Target, a YbgA family protein from Kurthia: MKQQEQLWATKKYHVMFYSQKHYEQIRHMMRERCTIEALQQTIDEALRQSPTLGSQINAIQHMWGYFKKMATPDEKATYVTLLEKRDVWQLLDYIRTLADRYNVSYLQKSTILQQRLS

Starting design, a 76-residue minibinder: NASNITLFEVDELADEIRASDDDEVLIEENKKYLTPEAVKIIRSKIRENPELFGPAAMVEPLLKRLDELEAKAAAQ

Computed backbone of the complex, before any changes:
């Protein structure tokens, strides 16, 4: 299970961004102590789905949770403005910026935040 | 059983606590983690794993919320 836990920690918000259904499925699989192969297969399937705005925003709101108590008023205002616009890619870029600023290693290792656009 | 709480389960609970302001939903969905025995183990795992849960500035608000949820759950 250590290998599965390490893999899942890096993929959790990536899967959530793409498919809430697969996110919930993997949570059940992990509670049942799935194999690494089953976990990888379900992750791969999740990432082939077409994300909805709802799943994208849900993942972003979960990642924002790391900053809710630490963010300055200006940082919170920036987040709220981007969230109101539903600007998903700017929200991801902003979350990545905050993860680097506050040195949040869990988020820095999260593969959804490693999907840079030039 | 509180003694079998995995780090995965602690991380999942922490993620939901960070994401939600709805204490009643959190309690209903997570009752088995909000007993005194479970909370004691969860607090220890959070404090023992700063790579996963972060430094004190990140952890203390999480632990405060966990204690508040435990107290609310006990009152029900």
């Amino acid at each position: 299970m250590k290998q599965q836990e390490q893999l899942w920690a890096t993929k959790k918000y990536h899967v959530m961004f793409y498919s809430q259904k697969h996110y919930e499925q993997i949570r059940h699989m992990m509670r049942e102590r799935c194999t690494i192969e089953a976990l990888q297969q379900t992750i791969d399937e999740a990432l082939r789905q077409s994300p909805t705005l709802g799943s994208q925003i849900n993942a972003i709101q979960h990642m924002w949770g790391y900053f809710k108590k630490m963010a300055t008023p200006d940082e919170k205002a920036t987040y709220v403005t981007l969230l109101e616009k539903r600007d998903v890619w700017q929200l991801l870029d902003y979350i990545r910026t905050l993860a680097d600023r506050y040195n949040v290693s869990y988020l820095q290792k999260s593969t959804i935040l490693q999907q840079r656009l030039s | 059983n509180a003694s079998n709480i995995t780090l995965f389960e602690v991380d999942e609970l922490a993620d939901e606590i960070r994401a939600s302001d709805d204490d009643e939903v959190l309690i209903e969905e997570n009752k088995k983690y909000l007993t005194p025995e479970a909370v004691k183990i969860i607090r220890s795992k959070i404090r023992e794993n700063p790579e996963l849960f972060g430094p004190a500035a990140m952890v203390e608000p999480l632990l405060k919320r966990l204690d508040e949820l435990e107290a609310k759950a006990a009152a029900q």

The largely helical site on the target combined basic residues (K12, R27, R31, K68) with aromatic ones (W8, Y13, H62, Y66, Y106). The binder met it mainly through helix 1, a later loop and helix 4. All structures and binding outcomes were computed, and none was measured. Each design was compared with the reference, the best design up to that point.

## Design 1: E12Q+E16M+R18I

Binder E12 formed salt bridges with target K12 and R27 and a hydrogen bond with Y23. Binder E16 hydrogen-bonded to target H62, and binder R18 contacted target G65, Y66 and K68. The variant was predicted to bind far less avidly than the reference. It had no reliable pose, perhaps because so many polar anchors were removed together.

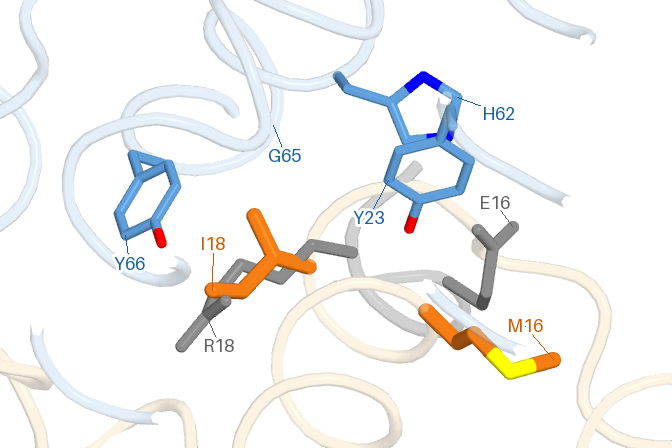
R18I and E16M near target Y23, H62, G65 and Y66, with old side chains gray, new ones orange and target residues blue. Dashes in these pictures mark polar contacts in a single prediction; the description keeps to bonds found in a majority of the models.

## Design 2: L52Q+P55N

Binder L52 lay against target Y106, while binder P55 had no lasting contact. With L52Q+P55N installed, the binder was predicted to be superior and became the reference. Q52 kept the packing, and N55 made no lasting contact either. Binder E12 exchanged target K12 and Y23 for a salt bridge with R31. These contacts did not clearly explain the gain.

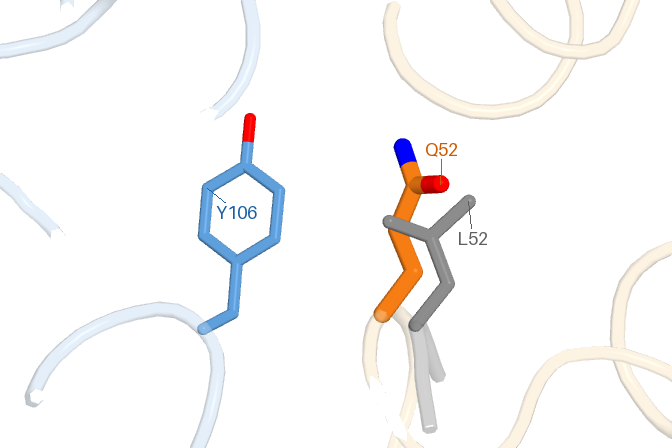
L52Q beside target Y106.

## Design 3: D21E

Binder D21, in a loop, formed a salt bridge with target K68. Computed affinity was about the same as that of the reference, which was retained. E21 kept the bridge, suggesting that either acid could reach the flexible lysine.

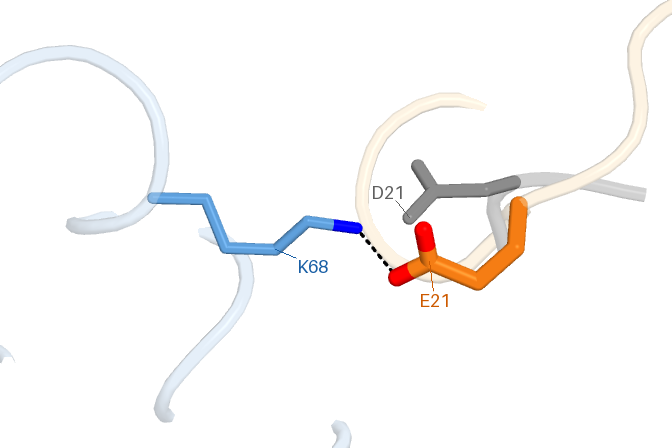
D21E beside target K68.

## Design 4: D15W

Binder D15 paired with target K12 and both hydrogen-bonded to and packed against Y13. As a result of D15W, predicted affinity fell sharply. W15 rested on target H62 instead, and binder R18 lost its hold on target G65 and Y66. The bulky indole probably could not replace a small carboxylate in this polar spot.

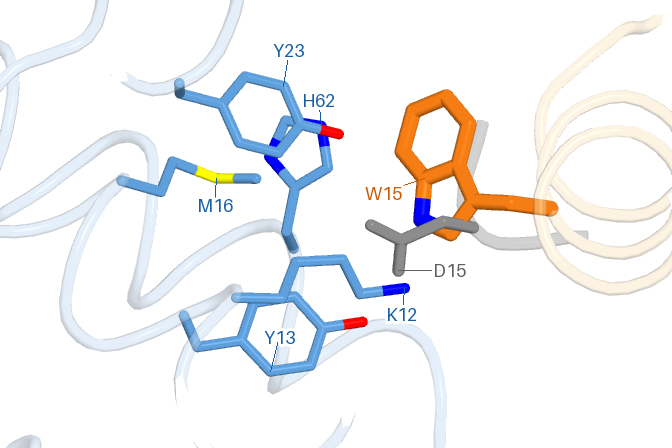
D15W among target K12, Y13, M16, Y23 and H62.

## Design 5: S20P

Binder S20, just past helix 1, only grazed target K68. The mutation severely compromised modelled affinity. P20 brushed target Q61 and K68, while binder F8 lost a backbone hydrogen bond to target E5 and binder M58 left target Y66. Proline may have distorted the loop and shifted the binder.

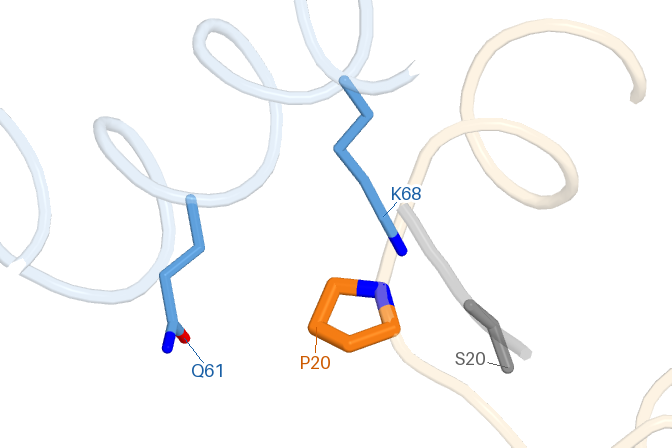
S20P near target Q61 and K68.

## Design 6: R18H+M58Q+P61L

Binder R18 packed against target G65 and Y66 and hydrogen-bonded to Y66 and K68. In helix 4, M58 lay on target Y66, M70 and V104, whereas P61 had no persistent contact. In predicted binding, this was a step backward. H18 lost the Y66 hydrogen bond, and L61 skimmed target K69. Q58 still touched M70 but traded its other packing for a hydrogen bond to the Y66 backbone. An amide may have suited this hydrophobic patch poorly, though M58Q was not tested alone.

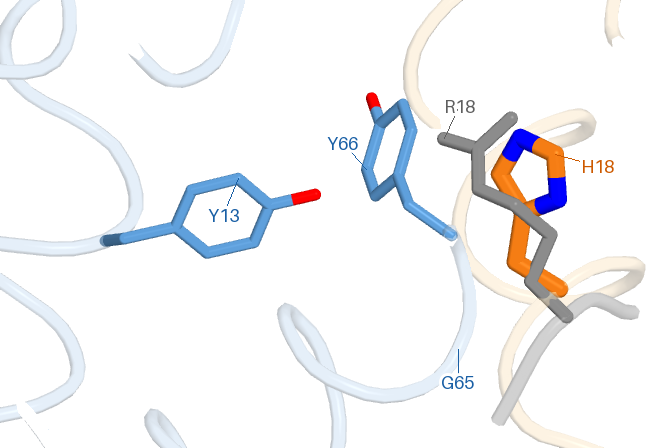
R18H near target Y13, G65 and Y66.

## Design 7: R18N+A19Y+A56P

Binder R18 contacted target G65, Y66 and K68, binder A19 touched target H62, and binder A56 had no stable partner. The variant was expected to bind more avidly and became the reference. N18 kept only G65, and P56 remained without a partner. Y19 spread over target Q61 and H62 and hydrogen-bonded through its backbone to K68, while binder D15 gained a hydrogen bond to H62. The broader aromatic contact plausibly helped, although the mutations came together.

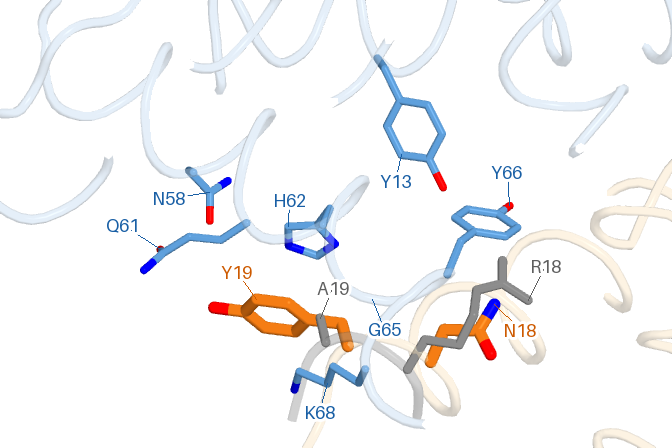
R18N and A19Y among target Y13, N58, Q61, H62, G65, Y66 and K68.

## Design 8: L7M+F8G

Binder L7 and F8 made backbone hydrogen bonds to target E5, and the F8 ring lay against target W8, R27 and M30. With these mutations, the binder was predicted to be far inferior. M7 packed against E5, but G8 held nothing. Glycine probably left the ring's site empty and may have loosened helix 1.

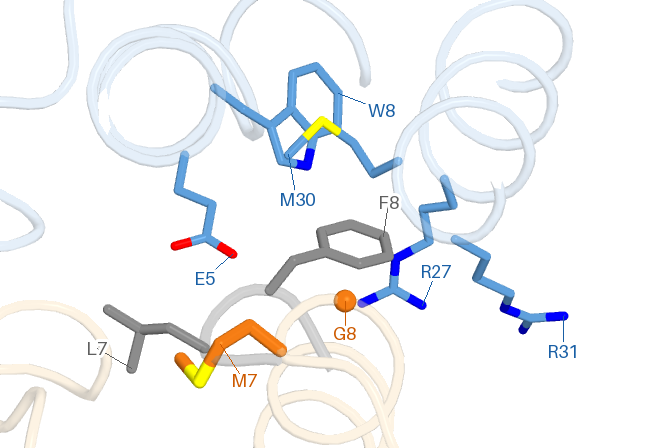
F8G and L7M near target E5, W8, R27, M30 and R31.

## Design 9: D15V+Y19E

Binder D15 hydrogen-bonded to target Y13 and H62, and binder Y19 covered target Q61 and H62. Computed affinity was much lower than that of the reference. V15 only grazed target K12, E19 made just a hydrogen bond to H62, and binder D21 lost its bridge to target K68. Losing both the polar anchor and the ring was the likely cause.

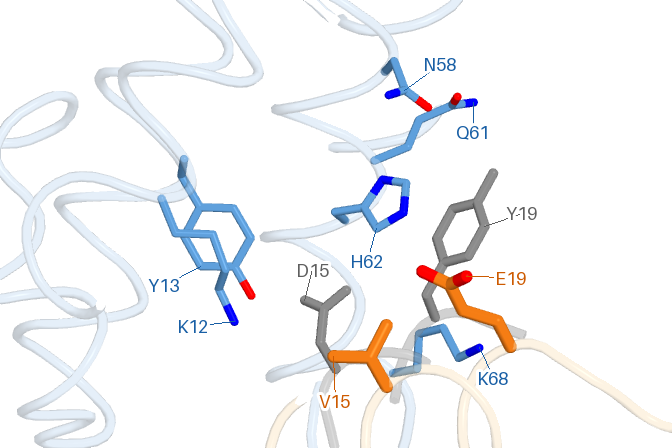
Y19E and D15V among target K12, Y13, N58, Q61, H62 and K68.

## Design 10: L7E+F8L+E51N

Binder L7 and F8 bonded to target E5, with F8 also against W8, R27 and M30. Binder E51 hydrogen-bonded to target S105. Predicted affinity decreased greatly. L8 reached only M30, E7 scarcely met the like-charged E5, and N51 bonded to S105 through its backbone. Leucine may have been too small to replace the ring, though the other mutations could have contributed.

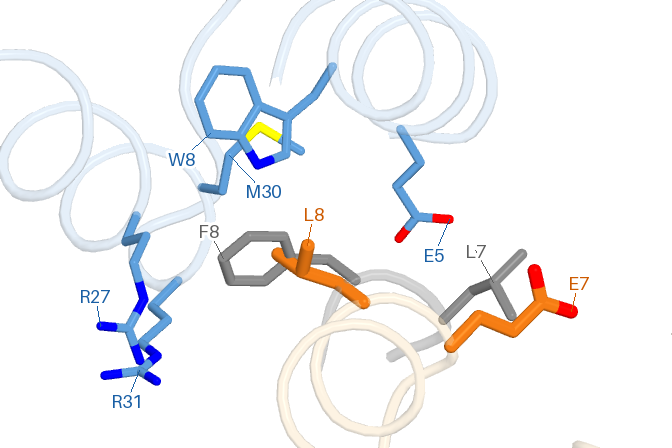
F8L and L7E near target E5, W8, R27, M30 and R31.

## Design 11: F8Y+D15E+Y19T

Binder F8 lay on target W8, R27 and M30, binder D15 bonded to target Y13 and H62, and binder Y19 covered target Q61 and H62. Together, the mutations badly compromised modelled affinity. Y8 kept W8 and M30 but lost R27. E15 retained Y13 and bridged to target K12, whereas T19 hardly reached H62. Lost packing at position 19 was a plausible contributor.

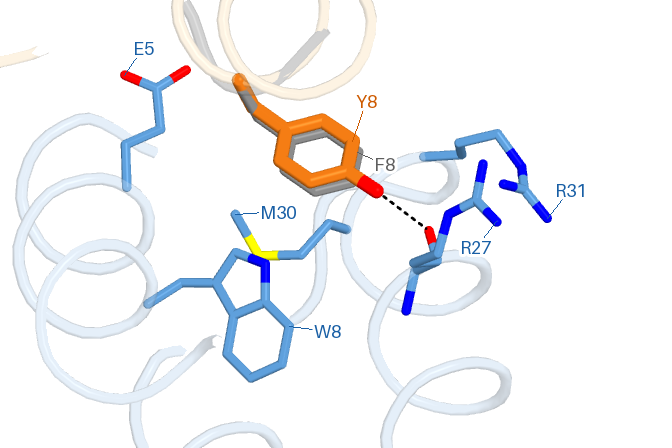
F8Y near target E5, W8, R27, M30 and R31.

## Design 12: E12F+D15E

Binder E12 formed salt bridges with target R27 and R31, and binder D15 bonded to target Y13 and H62. In predicted binding, this was a large step backward. F12 packed against target Y23 and R27 but could not pair with the arginines. E15 kept its hydrogen bonds and added a bridge to target K12, making the lost charge at position 12 the likelier cause.

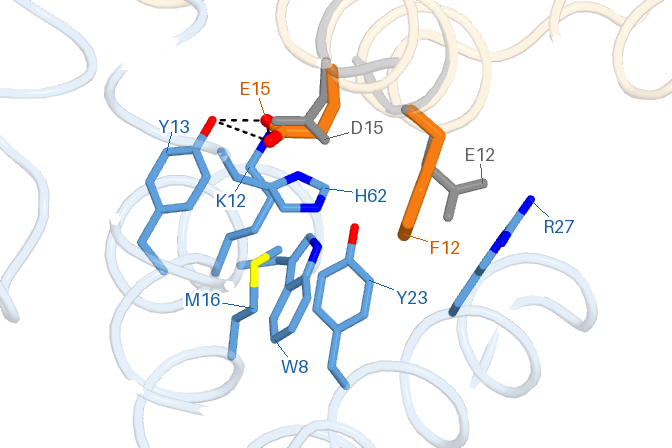
D15E and E12F among target W8, K12, Y13, M16, Y23, R27 and H62.

## Design 13: D21E+R65E

Binder D21 paired with target K68, and binder R65 sat near the like-charged target K69. The variant was expected to bind far less avidly. E65 found no partner, E21 barely reached K68, and binder E51 and G54 lost hydrogen bonds to target S105. D21E had been neutral in an earlier reference, which cast suspicion on R65E, but relieving the apparent repulsion offered no obvious reason for a loss.

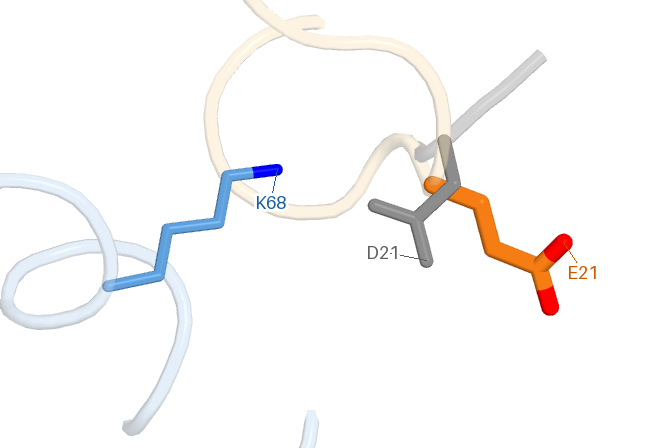
D21E beside target K68.

## Design 14: L7Y+E12L+E16D

Binder L7 bonded to target E5, binder E12 bridged to target R27 and R31, and binder E16 brushed R27. With these mutations installed, the binder was predicted to be much weaker. Y7 only grazed E5, D16 had no lasting contact, and L12 packed against R27 without salt bridges. The result again suggested a need for an acid at position 12.

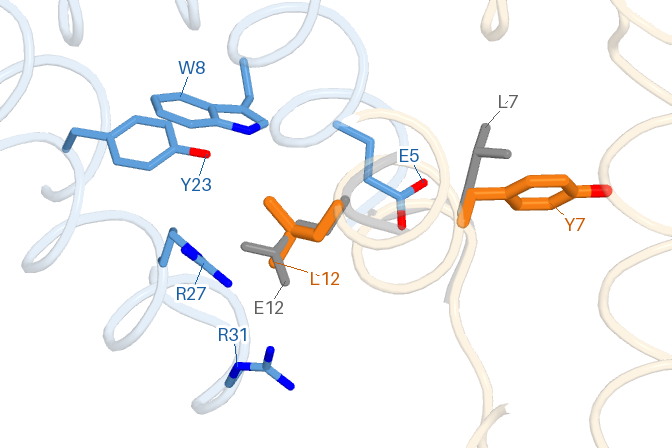
E12L and L7Y near target E5, W8, Y23, R27 and R31.

## Design 15: Y19A

Binder Y19 lay over target Q61 and H62, with its backbone bonded to K68. Computed affinity was far lower than that of the reference. A19 touched only H62, and binder E51 and G54 lost their bonds to target S105. This single reversion indicated that the tyrosine was important to the reference, perhaps by steadying the whole pose.

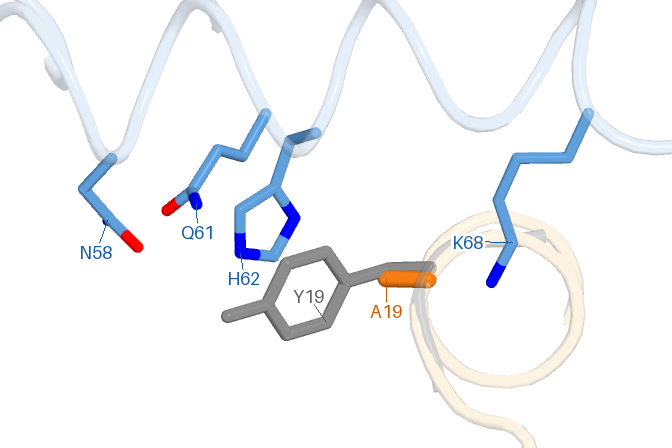
Y19A near target N58, Q61, H62 and K68.

## Design 16: E12D

Binder E12 packed against target R27 and formed salt bridges with R27 and R31. As a result of E12D, predicted affinity increased, and the mutation was kept. D12 preserved the bridges without the packing, and binder F8 gained contact with target R31. The shorter acid may have drawn the arginine closer to the ring.

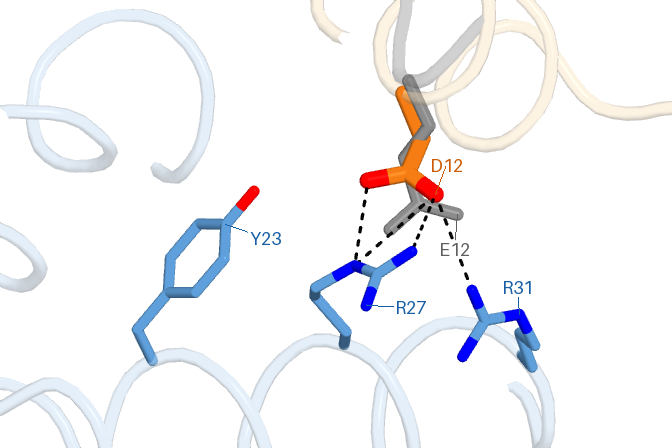
E12D near target Y23, R27 and R31.

## Final design and target preferences

Design 16 was the best overall, carrying E12D+R18N+A19Y+L52Q+P55N+A56P: NASNITLFEVDDLADEINYSDDDEVLIEENKKYLTPEAVKIIRSKIRENPEQFGNPAMVEPLLKRLDELEAKAAAQ

It had a confidently modelled interface and was predicted to bind far better than the starting design.

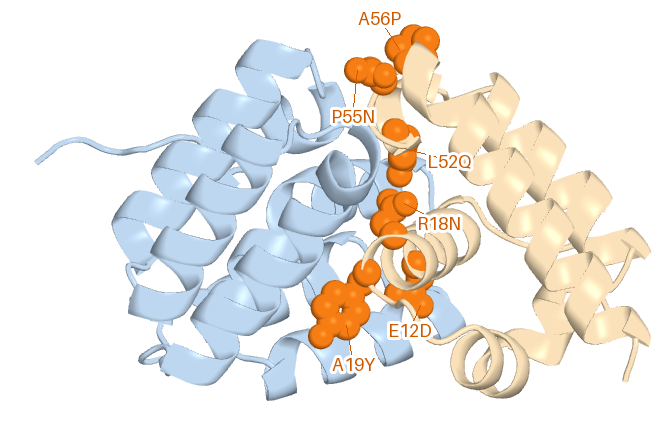
The final complex, with the target pale blue, the binder pale orange and side chains that differ from the start as orange spheres.

The predictions favored a binder whose helix 1 combined aromatic rings with short acids. Phenylalanine at position 8 lay against target W8, R27, M30 and R31, and tyrosine at 19 covered target Q61 and H62. Aspartate suited position 12, facing target R27 and R31, and position 15, facing target K12 and Y13. Further support came from binder D11 at target K12 and Y106, binder D21 at target K68, and binder M58 on target Y66, M70 and V104. The binder loop from E51 to N55 hydrogen-bonded along target Y102, N103, S105 and Y106.

Single mutations argued against tryptophan at binder position 15, alanine at 19 and proline at 20. Combined mutations argued, less certainly, against a smaller residue at 8, an uncharged one at 12, a polar one at 58 and a charge reversal at 65.